Designing a minibinder for a cyanobacterial DUF4253 protein

Charged side chains are comfortable in water, and a binder that covers them must replace the interactions it takes away. That was the problem at this site on a DUF4253 domain-containing protein from Cyanophyceae, where glutamates and lysines lay among small nonpolar patches. All structures and outcomes here were computed, not measured in a laboratory.

Target sequence: MINLEQFRQEMEDWIINVVSIPNPLTGNFPPCPYAKAAWLNNRVSLRWFHGPELPELLMEQIKTWNDDFEMVLFGCDPQNLDAQTLEKYITEANYILPEHDLVALASPHPDKEYNTNNANNVNDVIITHPKYVLASVQSFSQLQEASDELFRLGYFQYWSEEKLAVMKAERASR

Starting binder, 73 residues: SPRLPPEQARELYSSERAMHLADMLYRKARRGKKLTPEEITFLKVFLRVLYGIPAEPMPDEDVIRAFKAVMEQ

Modelled complex:
Amino acid sequence: MINLEQFRQEMEDWIINVVSIPNPLTGNFPPCPYAKAAWLNNRVSLRWFHGPELPELLMEQIKTWNDDFEMVLFGCDPQNLDAQTLEKYITEANYILPEHDLVALASPHPDKEYNTNNANNVNDVIITHPKYVLASVQSFSQLQEASDELFRLGYFQYWSEEKLAVMKAERASR
Amino acid sequence: SPRLPPEQARELYSSERAMHLADMLYRKARRGKKLTPEEITFLKVFLRVLYGIPAEPMPDEDVIRAFKAVMEQ
């Protein structure tokens, strides 16, 4: 049985002490530069889920989205949702969510293996929570504005050409 | 921007995420709709990574033609 207070505390620790910390292997920028401020200012809504209902929860954000939040973050037990299914759910949600100025994202699945010799793979390892499957919904336009600023600051200089091409084309398609 | 090792790039471009994007762009191109520069860049990387086609210097129309050809195999 999940302890929701423990889940919340573990997410706080991860956001503040892991994904917001500059990493010298990726040019001394944090993997998630805006996460700590959003969390500390109560702009992250945290939800637990059991796995198969994720597509419904992602779509529900169309009707329930509250501009007081920057993100709704969903967590579940990795035994209940494998990596391929997670990717499918996120991909399918993004067929529709951008029409409503929303976008679904996920951290890499805890069971996914990475080669750490590539700078982009180092970020993927860092943003992978060791214990939980993590998915989120954010404002598409706010994500685009943040990404534009990060491009000006040089934060994407260590991203591979191949990952950048996927990301930029996805955003341009809506 | 650095490039991924070839095997990692093929894994990324064979993923559900990348293949869905490719299917969407194929349908967009088949309907004669104009692709954005970002979408063309994705097609160039797609062709190089999965099919070994050196599409980077190709005009956009040739990139689209090559992309349609590989998607129709």

The binder's opening loop and first helix lay against target Glu161 and Glu162. Its second helix spanned the target helices bearing Glu87 and Val166, and its third ran along the latter. Each candidate was made from, and compared with, the reference, meaning the best design so far.

The first candidate carried Glu16→Tyr in the binder's second helix, where the glutamate had rested against target Glu87 and Lys88. Grafting this swap onto the reference greatly improved its predicted grip. The tyrosine lay against target Lys88, Thr91 and Glu92, and hydrogen-bonded to Glu92 and, through its backbone, to Glu87. It probably helped both to remove a negative charge from acidic surroundings and to cover more of the helix with a ring. This candidate became the reference.

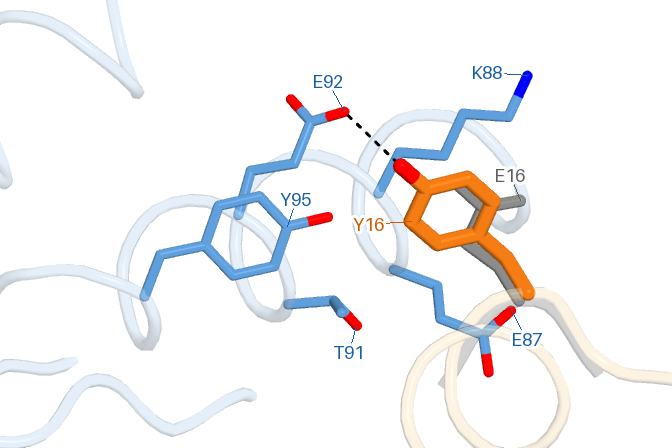
Glu16→Tyr near target Glu87, Lys88, Thr91 and Glu92, with the old side chain in gray, the new one in orange and target residues in blue. Throughout, dashed lines are the polar contacts of just the one model drawn; the discussion ignores those that don't recur across predictions.

The next candidate combined Arg3→Glu in the opening loop with Arg17→Lys in the second helix. Arg3 had formed a salt bridge with target Glu161, while Arg17 had bridged to Glu170 and touched Glu87 and Val166. Predicted affinity was far lower than for the reference, and the binder could not be placed reliably. Glu3 may have been repelled, or lysine may have lacked arginine's reach and broad hydrogen-bonding group, but the pairing left the cause open.

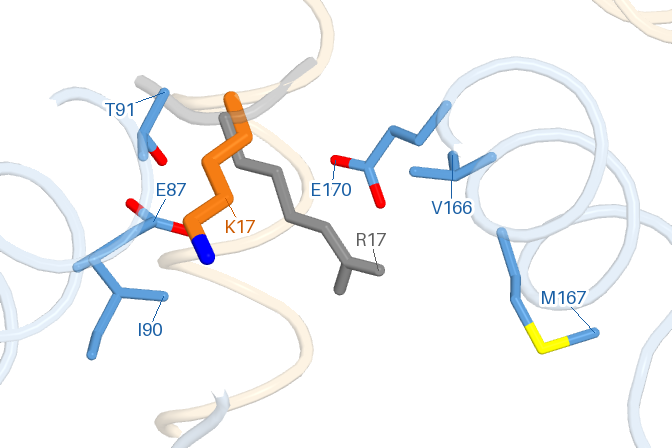
Arg17→Lys, overlaid on the earlier design's pose, near target Glu87, Val166 and Glu170.

Gln8→Thr and Tyr13→Asn came together in the first helix. Gln8 had hydrogen-bonded to target Asn121, and Tyr13 had leaned on Glu162 and Val166 while bonding to the Glu162 backbone. Against the target, these swaps made for a far worse predicted binder, with no dependable docking arrangement. The shorter side chains perhaps fell short of their partners, though neither could be blamed alone.

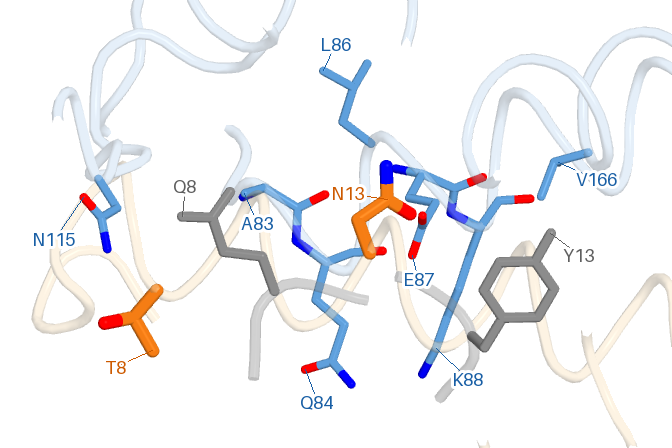
Gln8→Thr and Tyr13→Asn, overlaid on the earlier design's pose, with target Glu87, Asn115 and Val166.

Glu38→Trp changed a third-helix residue that had touched target Lys168 and Ala172. Of the two, reference and candidate, neither was predicted to bind better, so the reference stayed. The tryptophan met target Leu164, Ala165 and Lys168, while binder Val45 lost Ala165, suggesting that packing had merely been traded.

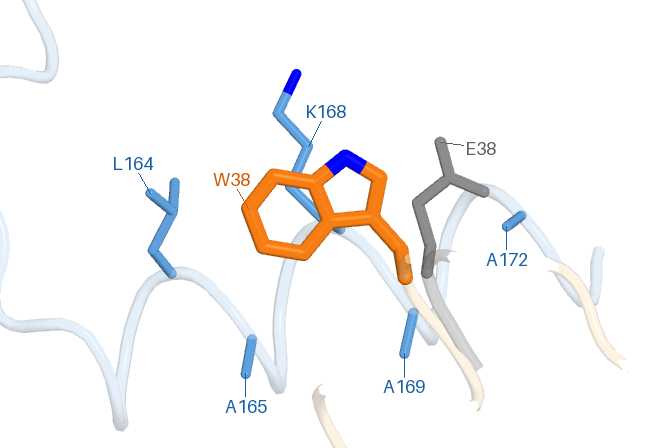
Glu38→Trp beside target Leu164, Ala165, Lys168 and Ala172.

Val49→Ala trimmed a third-helix residue that had only grazed target Glu162. Making this swap sharply loosened the predicted grip and left the binder's placement uncertain. The contacts did not explain this, although the valine may have supported the binder's own fold.

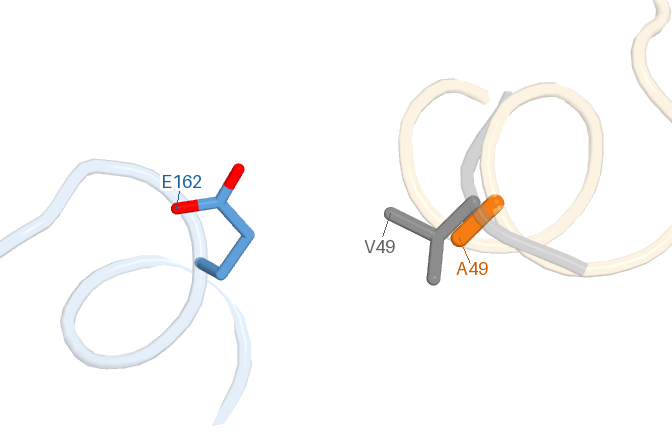
Val49→Ala, overlaid on the earlier design's pose, with target Glu162.

Leu4→Tyr in the opening loop was paired with Glu39→Gln in the third helix. Leu4 had lain against target Ser160 and Glu162, and Glu39 had hydrogen-bonded to Ser173. Computed affinity was higher, and both swaps entered the reference. Tyr4 kept the leucine's contacts and added target Asn120. Gln39 settled against target Ala169 and Ala172 and bonded to the Ser173 backbone, as did binder Lys28, while some contacts elsewhere lapsed. The larger ring, the removal of a negative charge, or both could have been responsible.

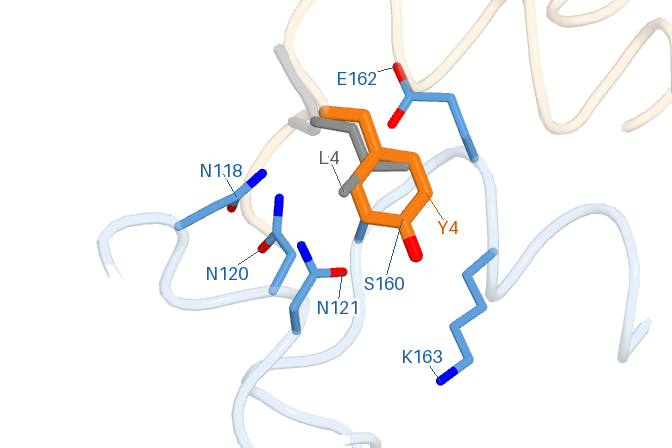
Leu4→Tyr among target Asn120, Ser160 and Glu162.

Arg3→Ser replaced the loop arginine that had paired with target Glu161. The swap made for an essentially unchanged binder in the prediction and was not kept. Serine hydrogen-bonded to Glu161 and, through its backbone, to target Asn120, which may have offset the lost salt bridge.

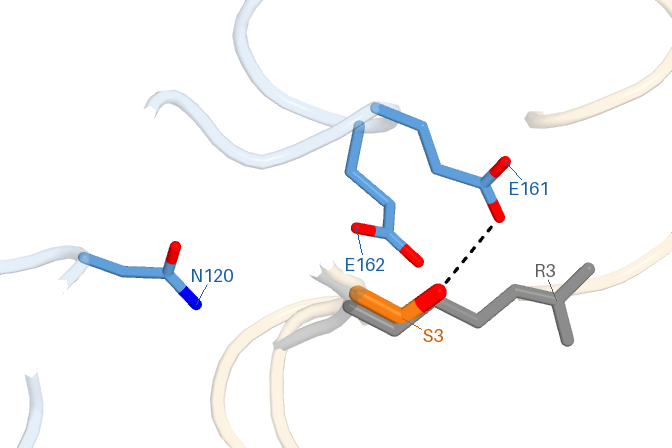
Arg3→Ser with target Asn120, Glu161 and Glu162.

Arg17→Glu reversed the charge of the second-helix residue lying between target Glu87, Val166 and Glu170. Of the two designs, the reference was by far the better predicted binder. No reliable complex emerged, plausibly because a salt bridge had given way to repulsion from both target glutamates.

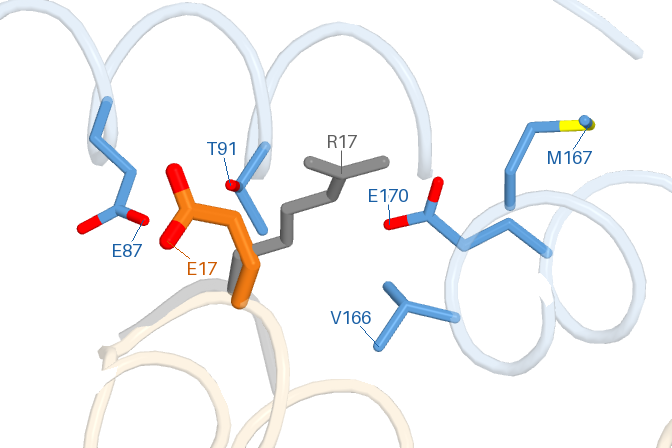
Arg17→Glu, overlaid on the earlier design's pose, near target Glu87, Val166 and Glu170.

His20→Arg lay a turn further along that helix, where histidine had touched target Thr91 and Tyr95. Adding it to the reference improved the modelled grip. Arginine kept both contacts and formed a salt bridge with target Glu92, so it probably supplied packing through its long stem and attraction through its charged tip. Binder Ser15 and the Arg17 backbone also regained hydrogen bonds to target Glu87. This candidate became the reference.

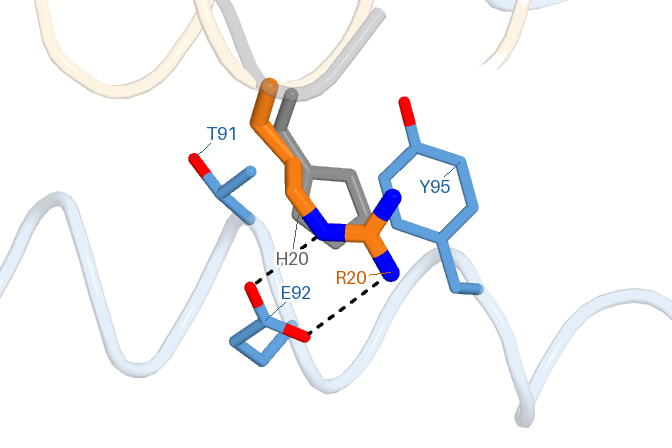
His20→Arg beside target Thr91, Glu92 and Tyr95.

Arg3→Thr returned to the loop arginine, which now touched target Glu162 as well as pairing with Glu161. Predicted affinity was similar, and the reference stood. Threonine rested on Glu161, and its backbone bonded to target Asn120. As with serine, small local gains seemed to make up for the charge.

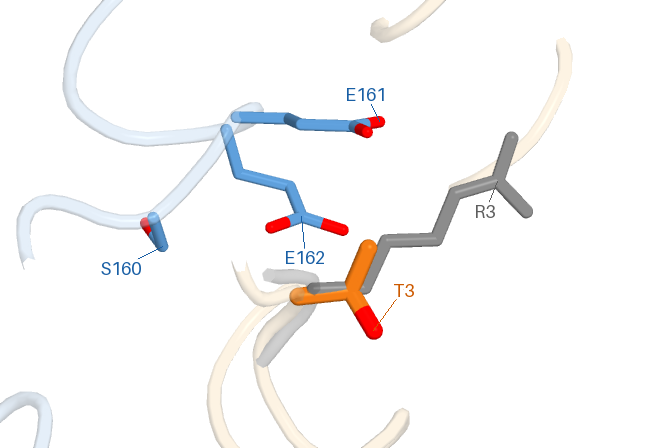
Arg3→Thr with target Ser160, Glu161 and Glu162.

Arg48→Asn altered a third-helix residue that had formed salt bridges with target Glu161 and Glu162. The result was a binder of about the same predicted strength, and the swap was not retained. Asparagine made no lasting target contact, but binder Arg3 picked up a bridge to Glu162, perhaps covering the loss.

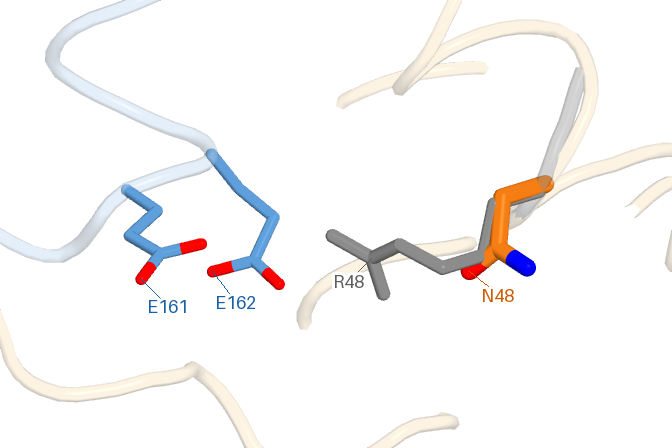
Arg48→Asn with target Glu161 and Glu162.

Tyr4→Leu was combined with Arg17→Glu. The loop tyrosine had touched target Asn120, Ser160 and Glu162, and the helical arginine had engaged Glu87, Val166 and Glu170. Between reference and candidate, the prediction strongly favored the reference, and the candidate had no trustworthy placement. The charge reversal was the likelier cause, since it had done the same alone, whereas earlier designs had docked with Leu4.

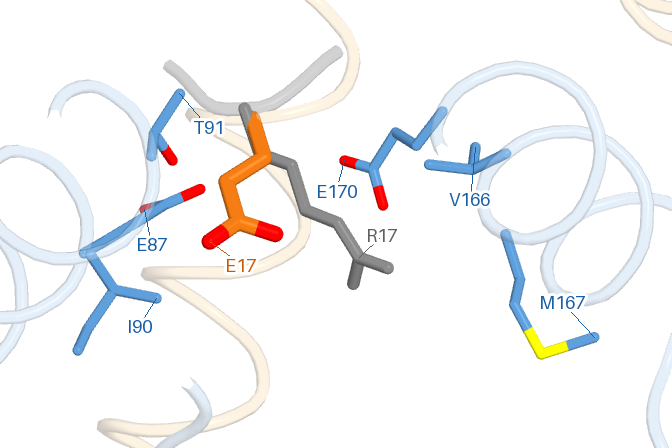
Arg17→Glu, overlaid on the earlier design's pose, among target Glu87, Ile90, Val166 and Glu170.

Tyr4→Thr put a small polar residue where the ring had met target Asn120, Ser160 and Glu162. It left the predicted grip about unchanged and was not carried forward. Threonine lost Asn120 but hydrogen-bonded to Ser160 and Glu162 and kept the backbone bond to Glu162. Polar bonds apparently stood in for the ring's packing.

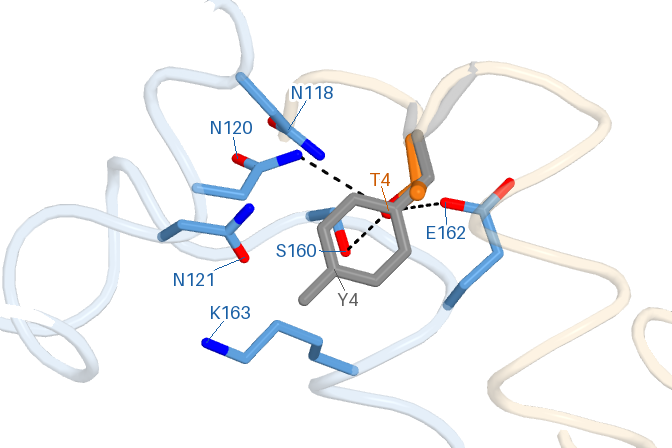
Tyr4→Thr among target Asn120, Ser160 and Glu162.

Ser1→Tyr at the binder's tip came with Leu12→Asp in the first helix. Ser1 had touched target Glu161, and Leu12 had covered Glu162 and Val166. Expected affinity was similar, so the reference remained. Tyr1 reached target Phe151, Phe156, Gln157 and Leu164, while Asp12 found no consistent partner. A gain and a loss may have cancelled, or neither swap mattered much.

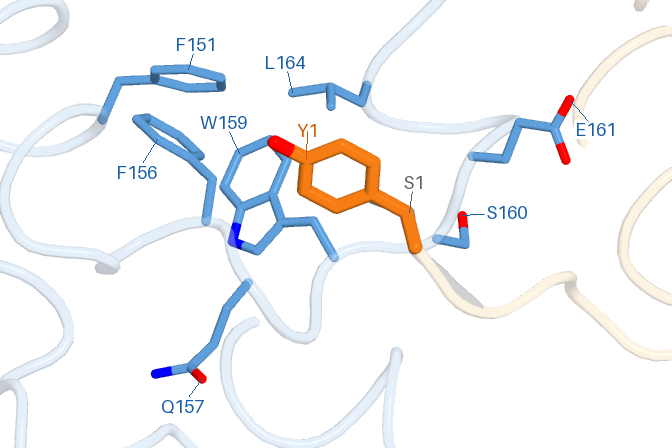
Ser1→Tyr near target Phe151, Phe156, Gln157 and Leu164.

Arg17→Ser placed a short, neutral side chain where the second-helix arginine had touched target Glu87 and Val166 and bridged to Glu170. This made for a far worse predicted binder, with no well-defined complex. Since serine brought no negative charge, the result suggested that arginine's own contacts mattered, beyond simply avoiding repulsion.

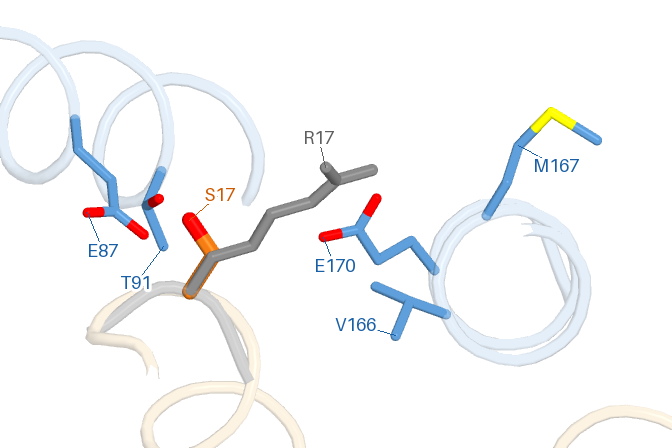
Arg17→Ser, overlaid on the earlier design's pose, near target Glu87, Val166 and Glu170.

The best design overall carried Leu4→Tyr, Glu16→Tyr, His20→Arg and Glu39→Gln. It was predicted to bind far better than the start, with a confidently modelled interface.

Final binder: SPRYPPEQARELYSSYRAMRLADMLYRKARRGKKLTPEQITFLKVFLRVLYGIPAEPMPDEDVIRAFKAVMEQ

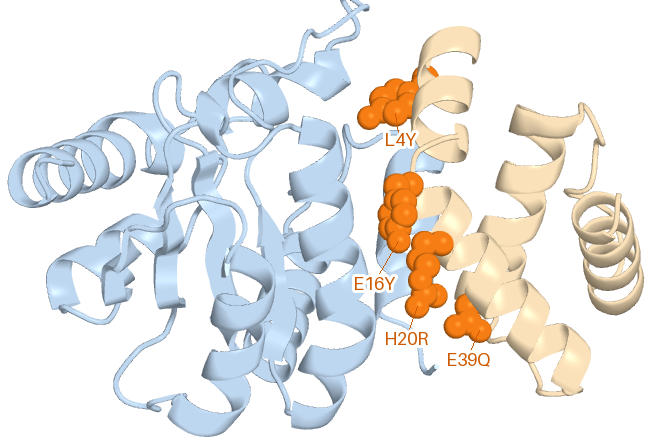
The whole final complex, with the target in pale blue, the binder in pale orange and the side chains that differ from the start as orange spheres.

The predictions favored a binder whose second helix answered the target's glutamates with side chains that both packed and bonded: arginine at 17 between target Glu87 and Glu170, and tyrosine at 16 and arginine at 20 against Thr91 and Glu92. They also favored binder Tyr4 and a neutral Gln39 as a pair, with threonine serving about as well at 4. Binder position 3 accepted small polar residues, 38 accepted tryptophan and 48 accepted asparagine, so not every salt bridge was needed.

The changes to avoid, by these predictions, were an acidic or small residue at binder position 17, alanine in place of Val49, the joint shortening of Gln8 and Tyr13, and Glu3 together with Lys17.